# Mutating an antibody Fv against a molybdopterin converting factor

The target is molybdopterin converting factor from Corynebacterium, possibly a single domain of it.

Target sequence: MTTQHSDPAYVYEQTGRVTGTVITDAPLESLAAQASKDTLTQAMGALVRFEGIVRDHDGGQSVATLAYEAHPSAPEELARVAAEVAASHPVRIYAAHRTGDVPIGELAFLVLVASAHRGEAFAACAEVADRVKAEVPIWKKQGLVSGETQWVGIDE

Starting Fv, numbered sequentially along each chain: VH: QVQLQQSGAEVKKPGESLKISCKGSGYTFTNYHIGWVRQMPGKGLEWMGIIYPGDSDTRYSPSFQGQVTISADKSISTAYMQWSSLKASDTAMYYCARASKHYDPQVRFKWTYTFSIWGQGTMVTVSS VL: DIQMTQSPSTLSASVGDRVTITCRASQSIYNNLAWYQQKPGKAPKLLIYQASALQSGVPSRFSGSESGTEFTLTISSLQPDDFATYYCQQYDDEPWTFGQGTKLEIK

Predicted starting complex, target first:
Amino acid sequence: MTTQHSDPAYVYEQTGRVTGTVITDAPLESLAAQASKDTLTQAMGALVRFEGIVRDHDGGQSVATLAYEAHPSAPEELARVAAEVAASHPVRIYAAHRTGDVPIGELAFLVLVASAHRGEAFAACAEVADRVKAEVPIWKKQGLVSGETQWVGIDE
Amino acid sequence: QVQLQQSGAEVKKPGESLKISCKGSGYTFTNYHIGWVRQMPGKGLEWMGIIYPGDSDTRYSPSFQGQVTISADKSISTAYMQWSSLKASDTAMYYCARASKHYDPQVRFKWTYTFSIWGQGTMVTVSS
Amino acid sequence: DIQMTQSPSTLSASVGDRVTITCRASQSIYNNLAWYQQKPGKAPKLLIYQASALQSGVPSRFSGSESGTEFTLTISSLQPDDFATYYCQQYDDEPWTFGQGTKLEIK
Repeated sequence: MTTQHSDPAYVYEQTGRVTGTVITDAPLESLAAQASKDTLTQAMGALVRFEGIVRDHDGGQSVATLAYEAHPSAPEELARVAAEVAASHPVRIYAAHRTGDVPIGELAFLVLVASAHRGEAFAACAEVADRVKAEVPIWKKQGLVSGETQWVGIDE
Repeated sequence: QVQLQQSGAEVKKPGESLKISCKGSGYTFTNYHIGWVRQMPGKGLEWMGIIYPGDSDTRYSPSFQGQVTISADKSISTAYMQWSSLKASDTAMYYCARASKHYDPQVRFKWTYTFSIWGQGTMVTVSS
Repeated sequence: DIQMTQSPSTLSASVGDRVTITCRASQSIYNNLAWYQQKPGKAPKLLIYQASALQSGVPSRFSGSESGTEFTLTISSLQPDDFATYYCQQYDDEPWTFGQGTKLEIK
């Protein structure tokens, strides 16, 4: 017995979609539950989640503070990257990046990718994460425990 | 700890000037918008305006345009609201609040703002 | 200006009750709706933004939903700390406007 959600034509129609591309200075943790529900439909058998989490050290030095700044073009560039990846993979994509002050242990970056089969979800999630770091103009500013301030690109 | 500390209560007469303050601490002051909200005694909340201390970009609700001045001094992490000539109808509680901003072009092609952290309020009483 | 109409104005309930508070916008505001809690003599506290996103540190018994221009705040099981006044606010288009408030009182 075949349900609508197992029909290959219906499954295909549900892919190639972007469910959200958010730039916010609010905690991404507050958005994740709804984003997962919007991205993973009953027709999708896999959900891959990438979390960029602020660590207490970077480049071998302890980090005391972290902030992210976004160029005014960052929202449109994030949307473009997600749309291009969704056009080349049979997936559904959500991506969000936090700006402003991000405490240690909190999410700076969230990618959700849903698909019928896990291989496409892994591939698309990796591509989104890599391309956002390379192409979306968001930078981080780190206050080191040493007292120095360091500017670090996202894809480094 | 992120905090907004407002200046103390004020008792004034009609026609006097006033400047109240809102000092941000525990975060990078120039990275966040500061909004102002009025609450008249026994009444609800009214948005007055918002400022981005990083570049001093300021917007007002039409009801308050020309009635108050919103400003910031980023060197001391402080936002201000100022009246040149108070009226009895200015008697109210005044809150500052730090805004969170959001942009999702899948929903709406503009930045939106919510007030996530609030100062304790400054009571302003204007009476003869 | 976008008008926000809250109902009810006053709600009496007991600890453990499930309560709902409704807010209707005069036009589409997408999901750009926040809920605030305010206790006497205190500043408002953000509970929910984007209609349904729970602010950090807010108990999970609070939830928000939307249908068209109607928005609902639900408290699944009232606690003593929840007796307060609740405001909705639209932030889709300036001037940003609040509902008139709903006072939630102990029965």

All structures and binding outcomes here are computed, not measured.

## CDR-H3 and its neighbors

Round 1 tries heavy-chain N31Y+Y103R. Asn31 hydrogen-bonds to target Asp101. Tyr103 pairs backbones with target Ile23, rests against Pro75 and hydrogen-bonds to Glu76. The pair produces much weaker predicted binding, so the starting design remains the current lead. The model cannot place the variant reliably, which leaves no contacts to interpret.

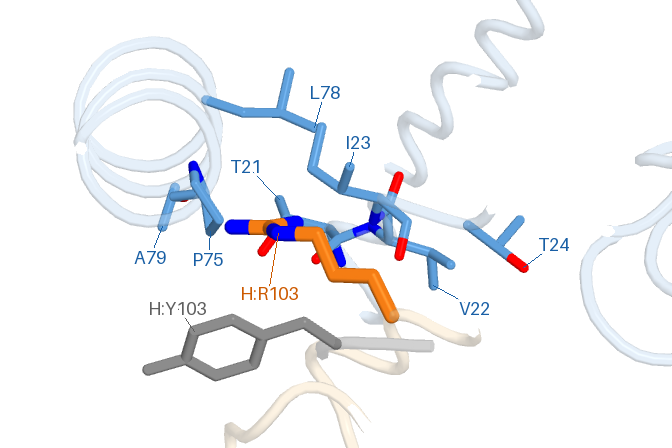
Heavy-chain Y103R overlaid on the earlier pose near target Ile23 and Pro75, with the old side chain gray, the new one orange and target residues blue. The close-ups each come from a single predicted structure, whose polar contacts are dashed; the text counts only contacts that most of the models share.

Round 2 is heavy-chain K101Y+Y103I, changing Tyr103 again along with Lys101, whose backbone hydrogen-bonds to target Thr24 and Asp25. Following these mutations, the modelled complex shows impaired binding, and the lead stands. The Fv docks differently, with Tyr101 against target His71 and Pro137, and Ile103 against Trp139 and Gly153. Side chains can influence a loop's shape, so the original backbone pairing may have become less favorable.

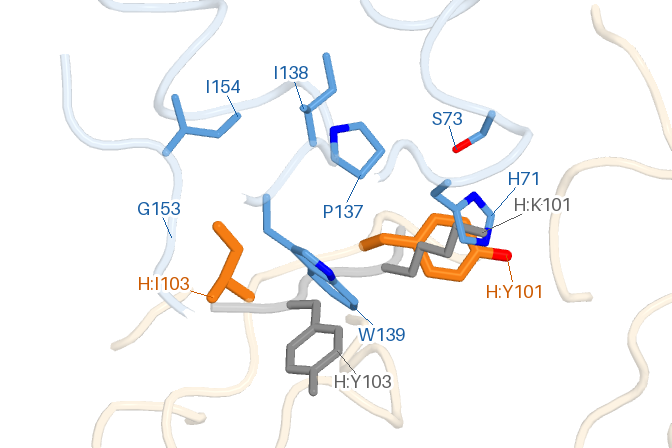
Heavy-chain K101Y+Y103I near target His71, Pro137 and Trp139, with the old binder overlaid on the new pose.

Round 3 makes heavy-chain D104Y+Y113F. Asp104 lies against target Gly20 and Val22 and hydrogen-bonds to the Thr21 backbone, while Tyr113 has no lasting target contact. This likely makes the binder neither tighter nor looser, and the lead is unchanged. Tyr104 keeps the Val22 contact, and Phe113 stays off the target. Heavy-chain Gln106 takes over bonding to the Thr21 backbone, which may compensate for losing the aspartate.

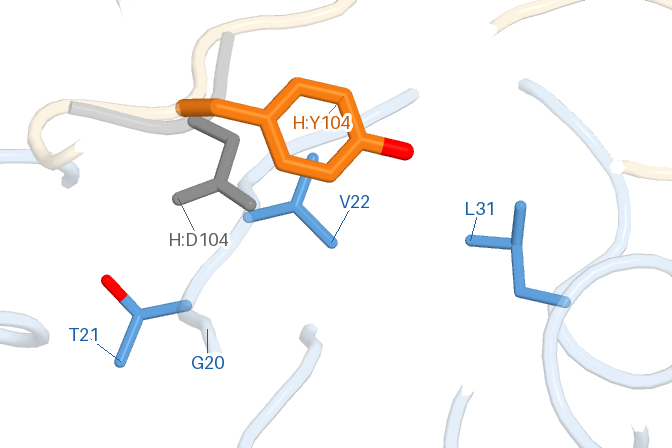
Heavy-chain D104Y beside target Gly20, Thr21 and Val22.

## The light-chain edge and the Asp101 loop

Round 4 tests light-chain Y49I+A53T. Framework Tyr49 leans on target Ala26 and Leu31, and Ala53 in CDR-L2 just grazes Ser30 and Leu31. Here's what the pair does in the model: it raises affinity, and this becomes the current lead. Ile49 only brushes Leu31, while Thr53 settles against Leu31 and Gln34. Light-chain Leu54 loses its backbone bond to target Ser30, and heavy-chain Pro105 gains contact with target Pro75. Removing the bulky ring may let the Fv seat better, though neither mutation is tested alone.

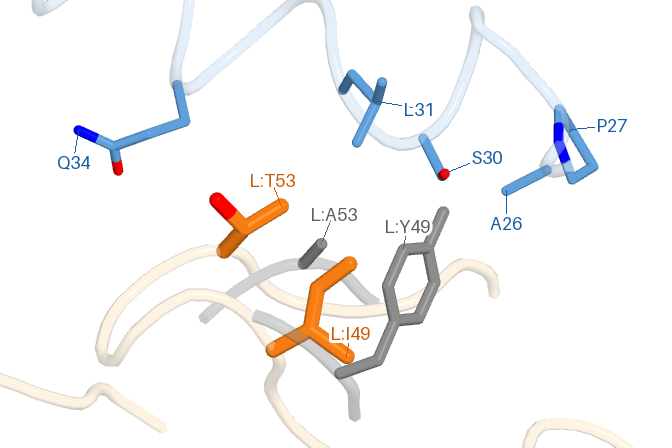
Light-chain Y49I+A53T beside target Ala26, Ser30, Leu31 and Gln34.

Round 5 moves to CDR-H1 with heavy-chain Y27K+N31R. Tyr27 makes glancing contact with target Asp101, and Asn31 hydrogen-bonds to it. The predicted result is much weaker binding, so both are dropped. Lys27 has no stable target contact. Arg31 forms a salt bridge with Asp101 but also sits near target Lys141. Heavy-chain Thr28 loses its backbone bond to Asp101, and Gln106 its bond to target Thr21. Charge repulsion and lost hydrogen bonds plausibly outweigh the salt bridge.

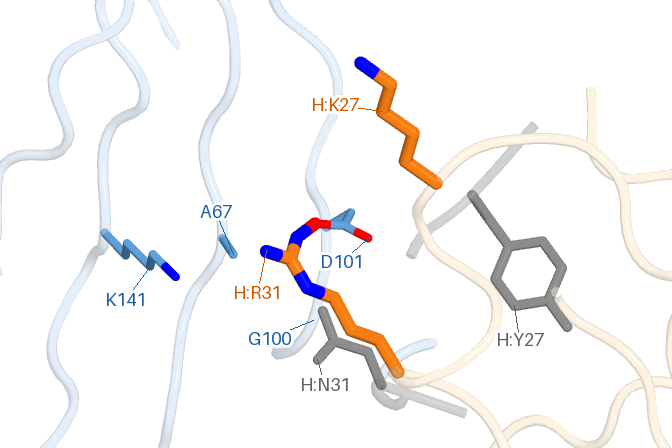
Heavy-chain Y27K+N31R near target Asp101 and Lys141.

## CDR-H3 between strand and helix

Round 6 is heavy-chain A99N+D104S. Ala99 skims target Asp25, and Asp104 bonds to the Thr21 backbone and contacts Val22. After this change, the complex shows severely impaired predicted binding, and the lead stays. No dependable pose emerges. Since tyrosine was tolerated at 104, losing the aspartate is not a sufficient explanation.

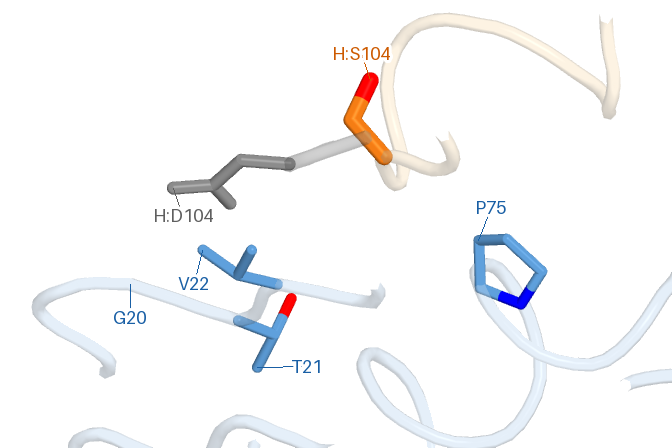
Heavy-chain D104S with target Gly20, Thr21 and Val22.

Round 7 combines heavy-chain Y103R+Q106G. Tyr103 still meets target Ile23, Pro75 and Glu76, while Gln106 lies along Val18 and Gly20 and hydrogen-bonds to Thr21. This likely makes a far looser binder than the current lead, and it is set aside. Arg103 keeps the Ile23 and Pro75 contacts and forms a salt bridge with Glu76, but Gly106 loses touch with the target. Glycine may also loosen the loop. Still, arginine at 103 has now appeared in two poor variants, so glycine cannot take all the blame.

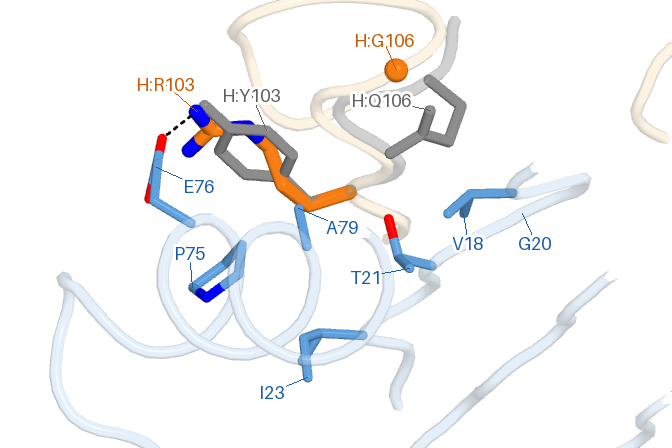
Heavy-chain Y103R+Q106G with target Val18, Thr21, Pro75 and Glu76.

Round 8 tries heavy-chain T28Q+K101Y. Thr28 hydrogen-bonds to target Asp101 through both backbone and side chain, and Lys101 holds target Thr24 and Asp25 through its backbone. The pair sharply lowers computed affinity and is not kept. The pose changes, with the Gln28 backbone bonding to target Glu76 and Tyr101 again meeting His71 and Pro137. Both K101Y variants end up there, suggesting that tyrosine at this position disfavors the original docking.

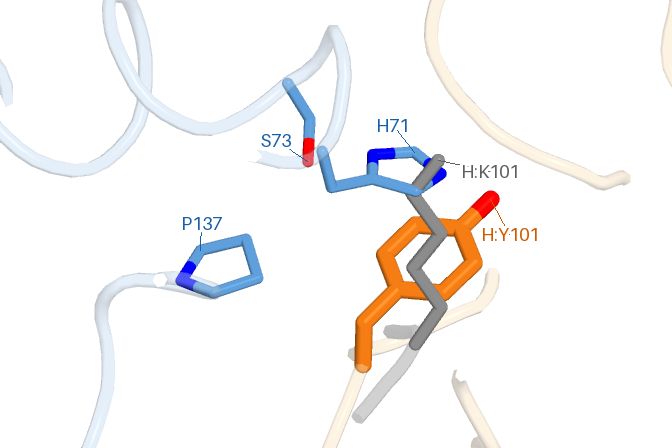
Heavy-chain K101Y near target His71, Ser73 and Pro137, with the old binder overlaid on the new pose.

Round 9 pairs heavy-chain P105Y with light-chain T53A, a return to the starting alanine. Pro105 sits against target Pro75 and Ala79, and Thr53 against Leu31 and Gln34. What this produces is tighter predicted binding, giving a new lead. Tyr105 pairs backbones with target Thr21 and lies against Glu76 and Ala79 in the helix. Proline has no backbone NH to donate, so replacing it plausibly extends the pairing along the target strand. The gain comes even though Ala53 only grazes target Ser30 and heavy-chain Tyr103 loses its bond to Glu76.

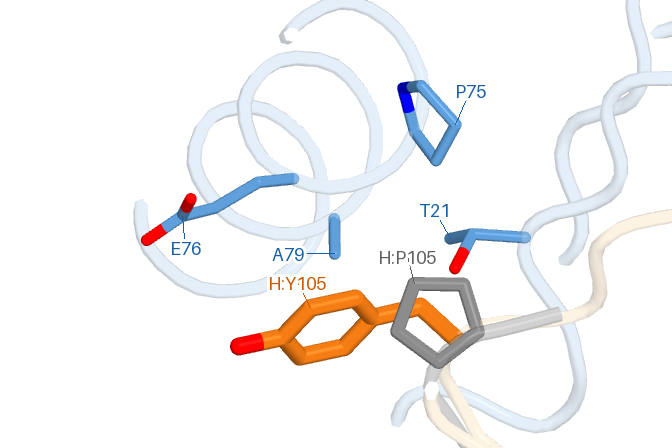
Heavy-chain P105Y with target Thr21, Pro75, Glu76 and Ala79.

Round 10 tests heavy-chain Y105F+light-chain Q50R. Tyr105 has the contacts just described, and Gln50 brushes target Leu31. Following these mutations, the complex is predicted to bind far more weakly, so the lead holds. Phe105 and Arg50 reproduce the old contacts, though heavy-chain Asp104 loses its bond to the target's Thr21 backbone. That bond was expendable in round 3, so the contacts don't explain the drop. Either the missing hydroxyl or the added charge could matter.

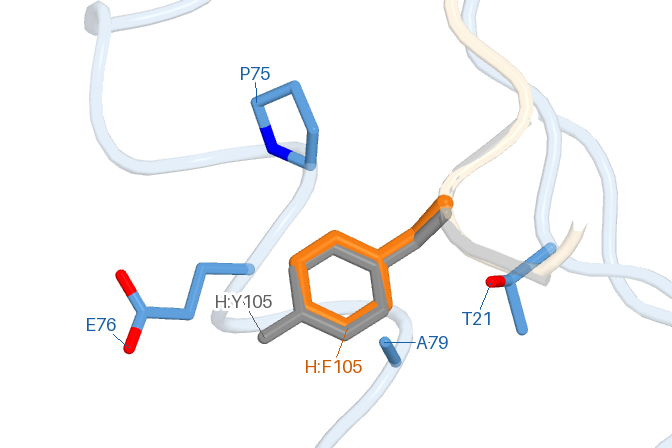
Heavy-chain Y105F with target Thr21, Glu76 and Ala79.

Round 11 is heavy-chain D104T+light-chain A53H. Asp104 contacts target Val22 and the Thr21 backbone, and Ala53 skims Ser30. This likely makes the binder much looser than the current lead, and neither mutation carries forward. Thr104 retains only Val22, and His53 meets target Gln34. Heavy-chain Gln106 shifts from target Val18 toward the Thr21 backbone. Branched threonine might strain the loop, or histidine might fit the helix poorly, but the contacts don't settle it.

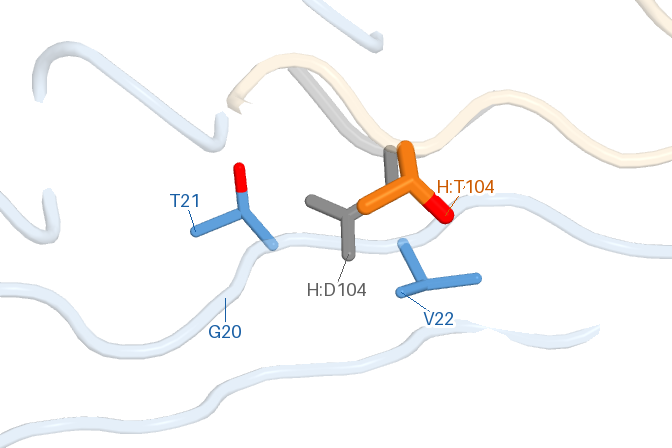
Heavy-chain D104T beside target Gly20, Thr21 and Val22.

## The target stretch from Thr21 to Ala26

Round 12 makes heavy-chain Y32Q+S100T. Tyr32 lies against target Asp25 and Asp101 and hydrogen-bonds to the Asp101 backbone, while Ser100 hydrogen-bonds to Asp25. Here the mutations lower predicted affinity greatly, and the lead stays. Gln32 only skims Asp25, Gly100 and Asp101, and Thr100 presses against Asp25 and Ala26 without the hydrogen bond. The likely cost is those polar links, plus an aromatic ring that spanned two target loops.

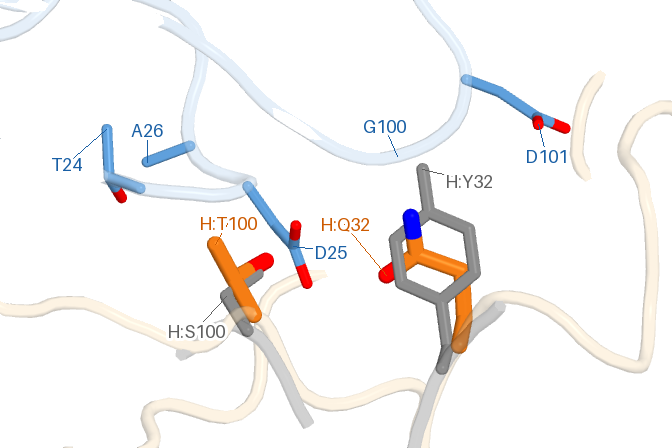
Heavy-chain Y32Q+S100T with target Asp25, Ala26, Gly100 and Asp101.

Round 13 revisits heavy-chain D104Y+light-chain A53T, with the old residues touching the target as in round 11. Predicted binding comes out essentially unaltered, and the lead is retained. Tyr104 contacts target Val22, while Thr53 only brushes Ser30, Leu31 and Gln34. Heavy-chain Gln106 again leaves Val18 and bonds to the Thr21 backbone. Because that shift also occurred in round 11, it probably doesn't account for the loss there.

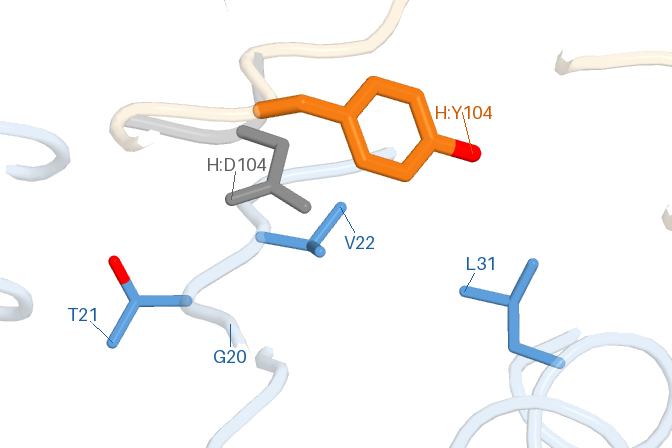
Heavy-chain D104Y with target Thr21, Val22 and Leu31.

Round 14 tries heavy-chain H102I+light-chain Y91K. His102 hydrogen-bonds to target Thr24, and Tyr91 in CDR-L3 has no persistent target contact. With these mutations, the modelled complex shows improved binding and becomes the lead. Ile102 nestles against target Val22, Thr24 and Leu31, while heavy-chain Trp111 loses contact with Pro75. This largely nonpolar patch plausibly suits isoleucine better than histidine. Lys91 stays off the target, although an indirect contribution cannot be excluded.

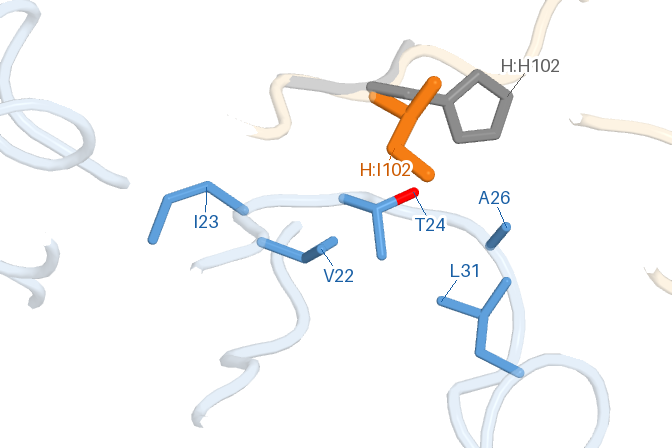
Heavy-chain H102I with target Val22, Thr24 and Leu31.

## What this target wants from a binder

The best design overall comes from round 14 and carries heavy-chain H102I+P105Y and light-chain Y49I+Y91K. It is predicted to bind far better than the start, with a confidently modelled interface.

Final sequence: VH: QVQLQQSGAEVKKPGESLKISCKGSGYTFTNYHIGWVRQMPGKGLEWMGIIYPGDSDTRYSPSFQGQVTISADKSISTAYMQWSSLKASDTAMYYCARASKIYDYQVRFKWTYTFSIWGQGTMVTVSS VL: DIQMTQSPSTLSASVGDRVTITCRASQSIYNNLAWYQQKPGKAPKLLIIQASALQSGVPSRFSGSESGTEFTLTISSLQPDDFATYYCQQKDDEPWTFGQGTKLEIK

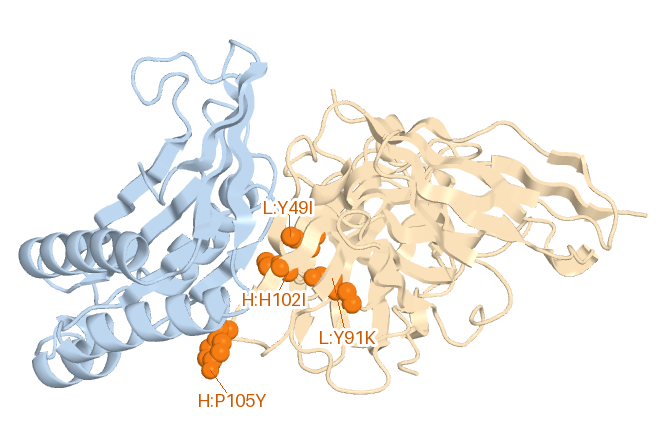
The whole final complex, with the target pale blue, the binder pale orange and side chains that differ from the start as orange spheres.

The predictions favor a CDR-H3 that runs along the target, pairing the backbones of heavy-chain Lys101, Tyr103 and Tyr105 with target Asp25, Ile23 and Thr21. On that loop, they favor a hydrophobic side chain at 102 for the Val22 and Leu31 patch, and tyrosines at 103 and 105 facing the helix from Pro75 to Ala79. Position 104 accepts aspartate or tyrosine. Gln106 adds a polar link to target Thr21, and Trp111 covers Ile23.

In CDR-H1, they favor keeping heavy-chain Thr28, Asn31 and Tyr32 as neutral hydrogen-bond partners for target Asp101. The light chain ends up with little direct contact, with isoleucine at 49 and either alanine or threonine tolerated at 53.

The predictions disfavor heavy-chain tyrosine at 101, serine or threonine at 104, and arginine at 31 or 103, even when it forms a salt bridge. Variants that remove heavy-chain Tyr32 or Gln106 also fare badly. All these mutations came in pairs, so the warnings that recur with different partners, K101Y and Y103R, are the best supported.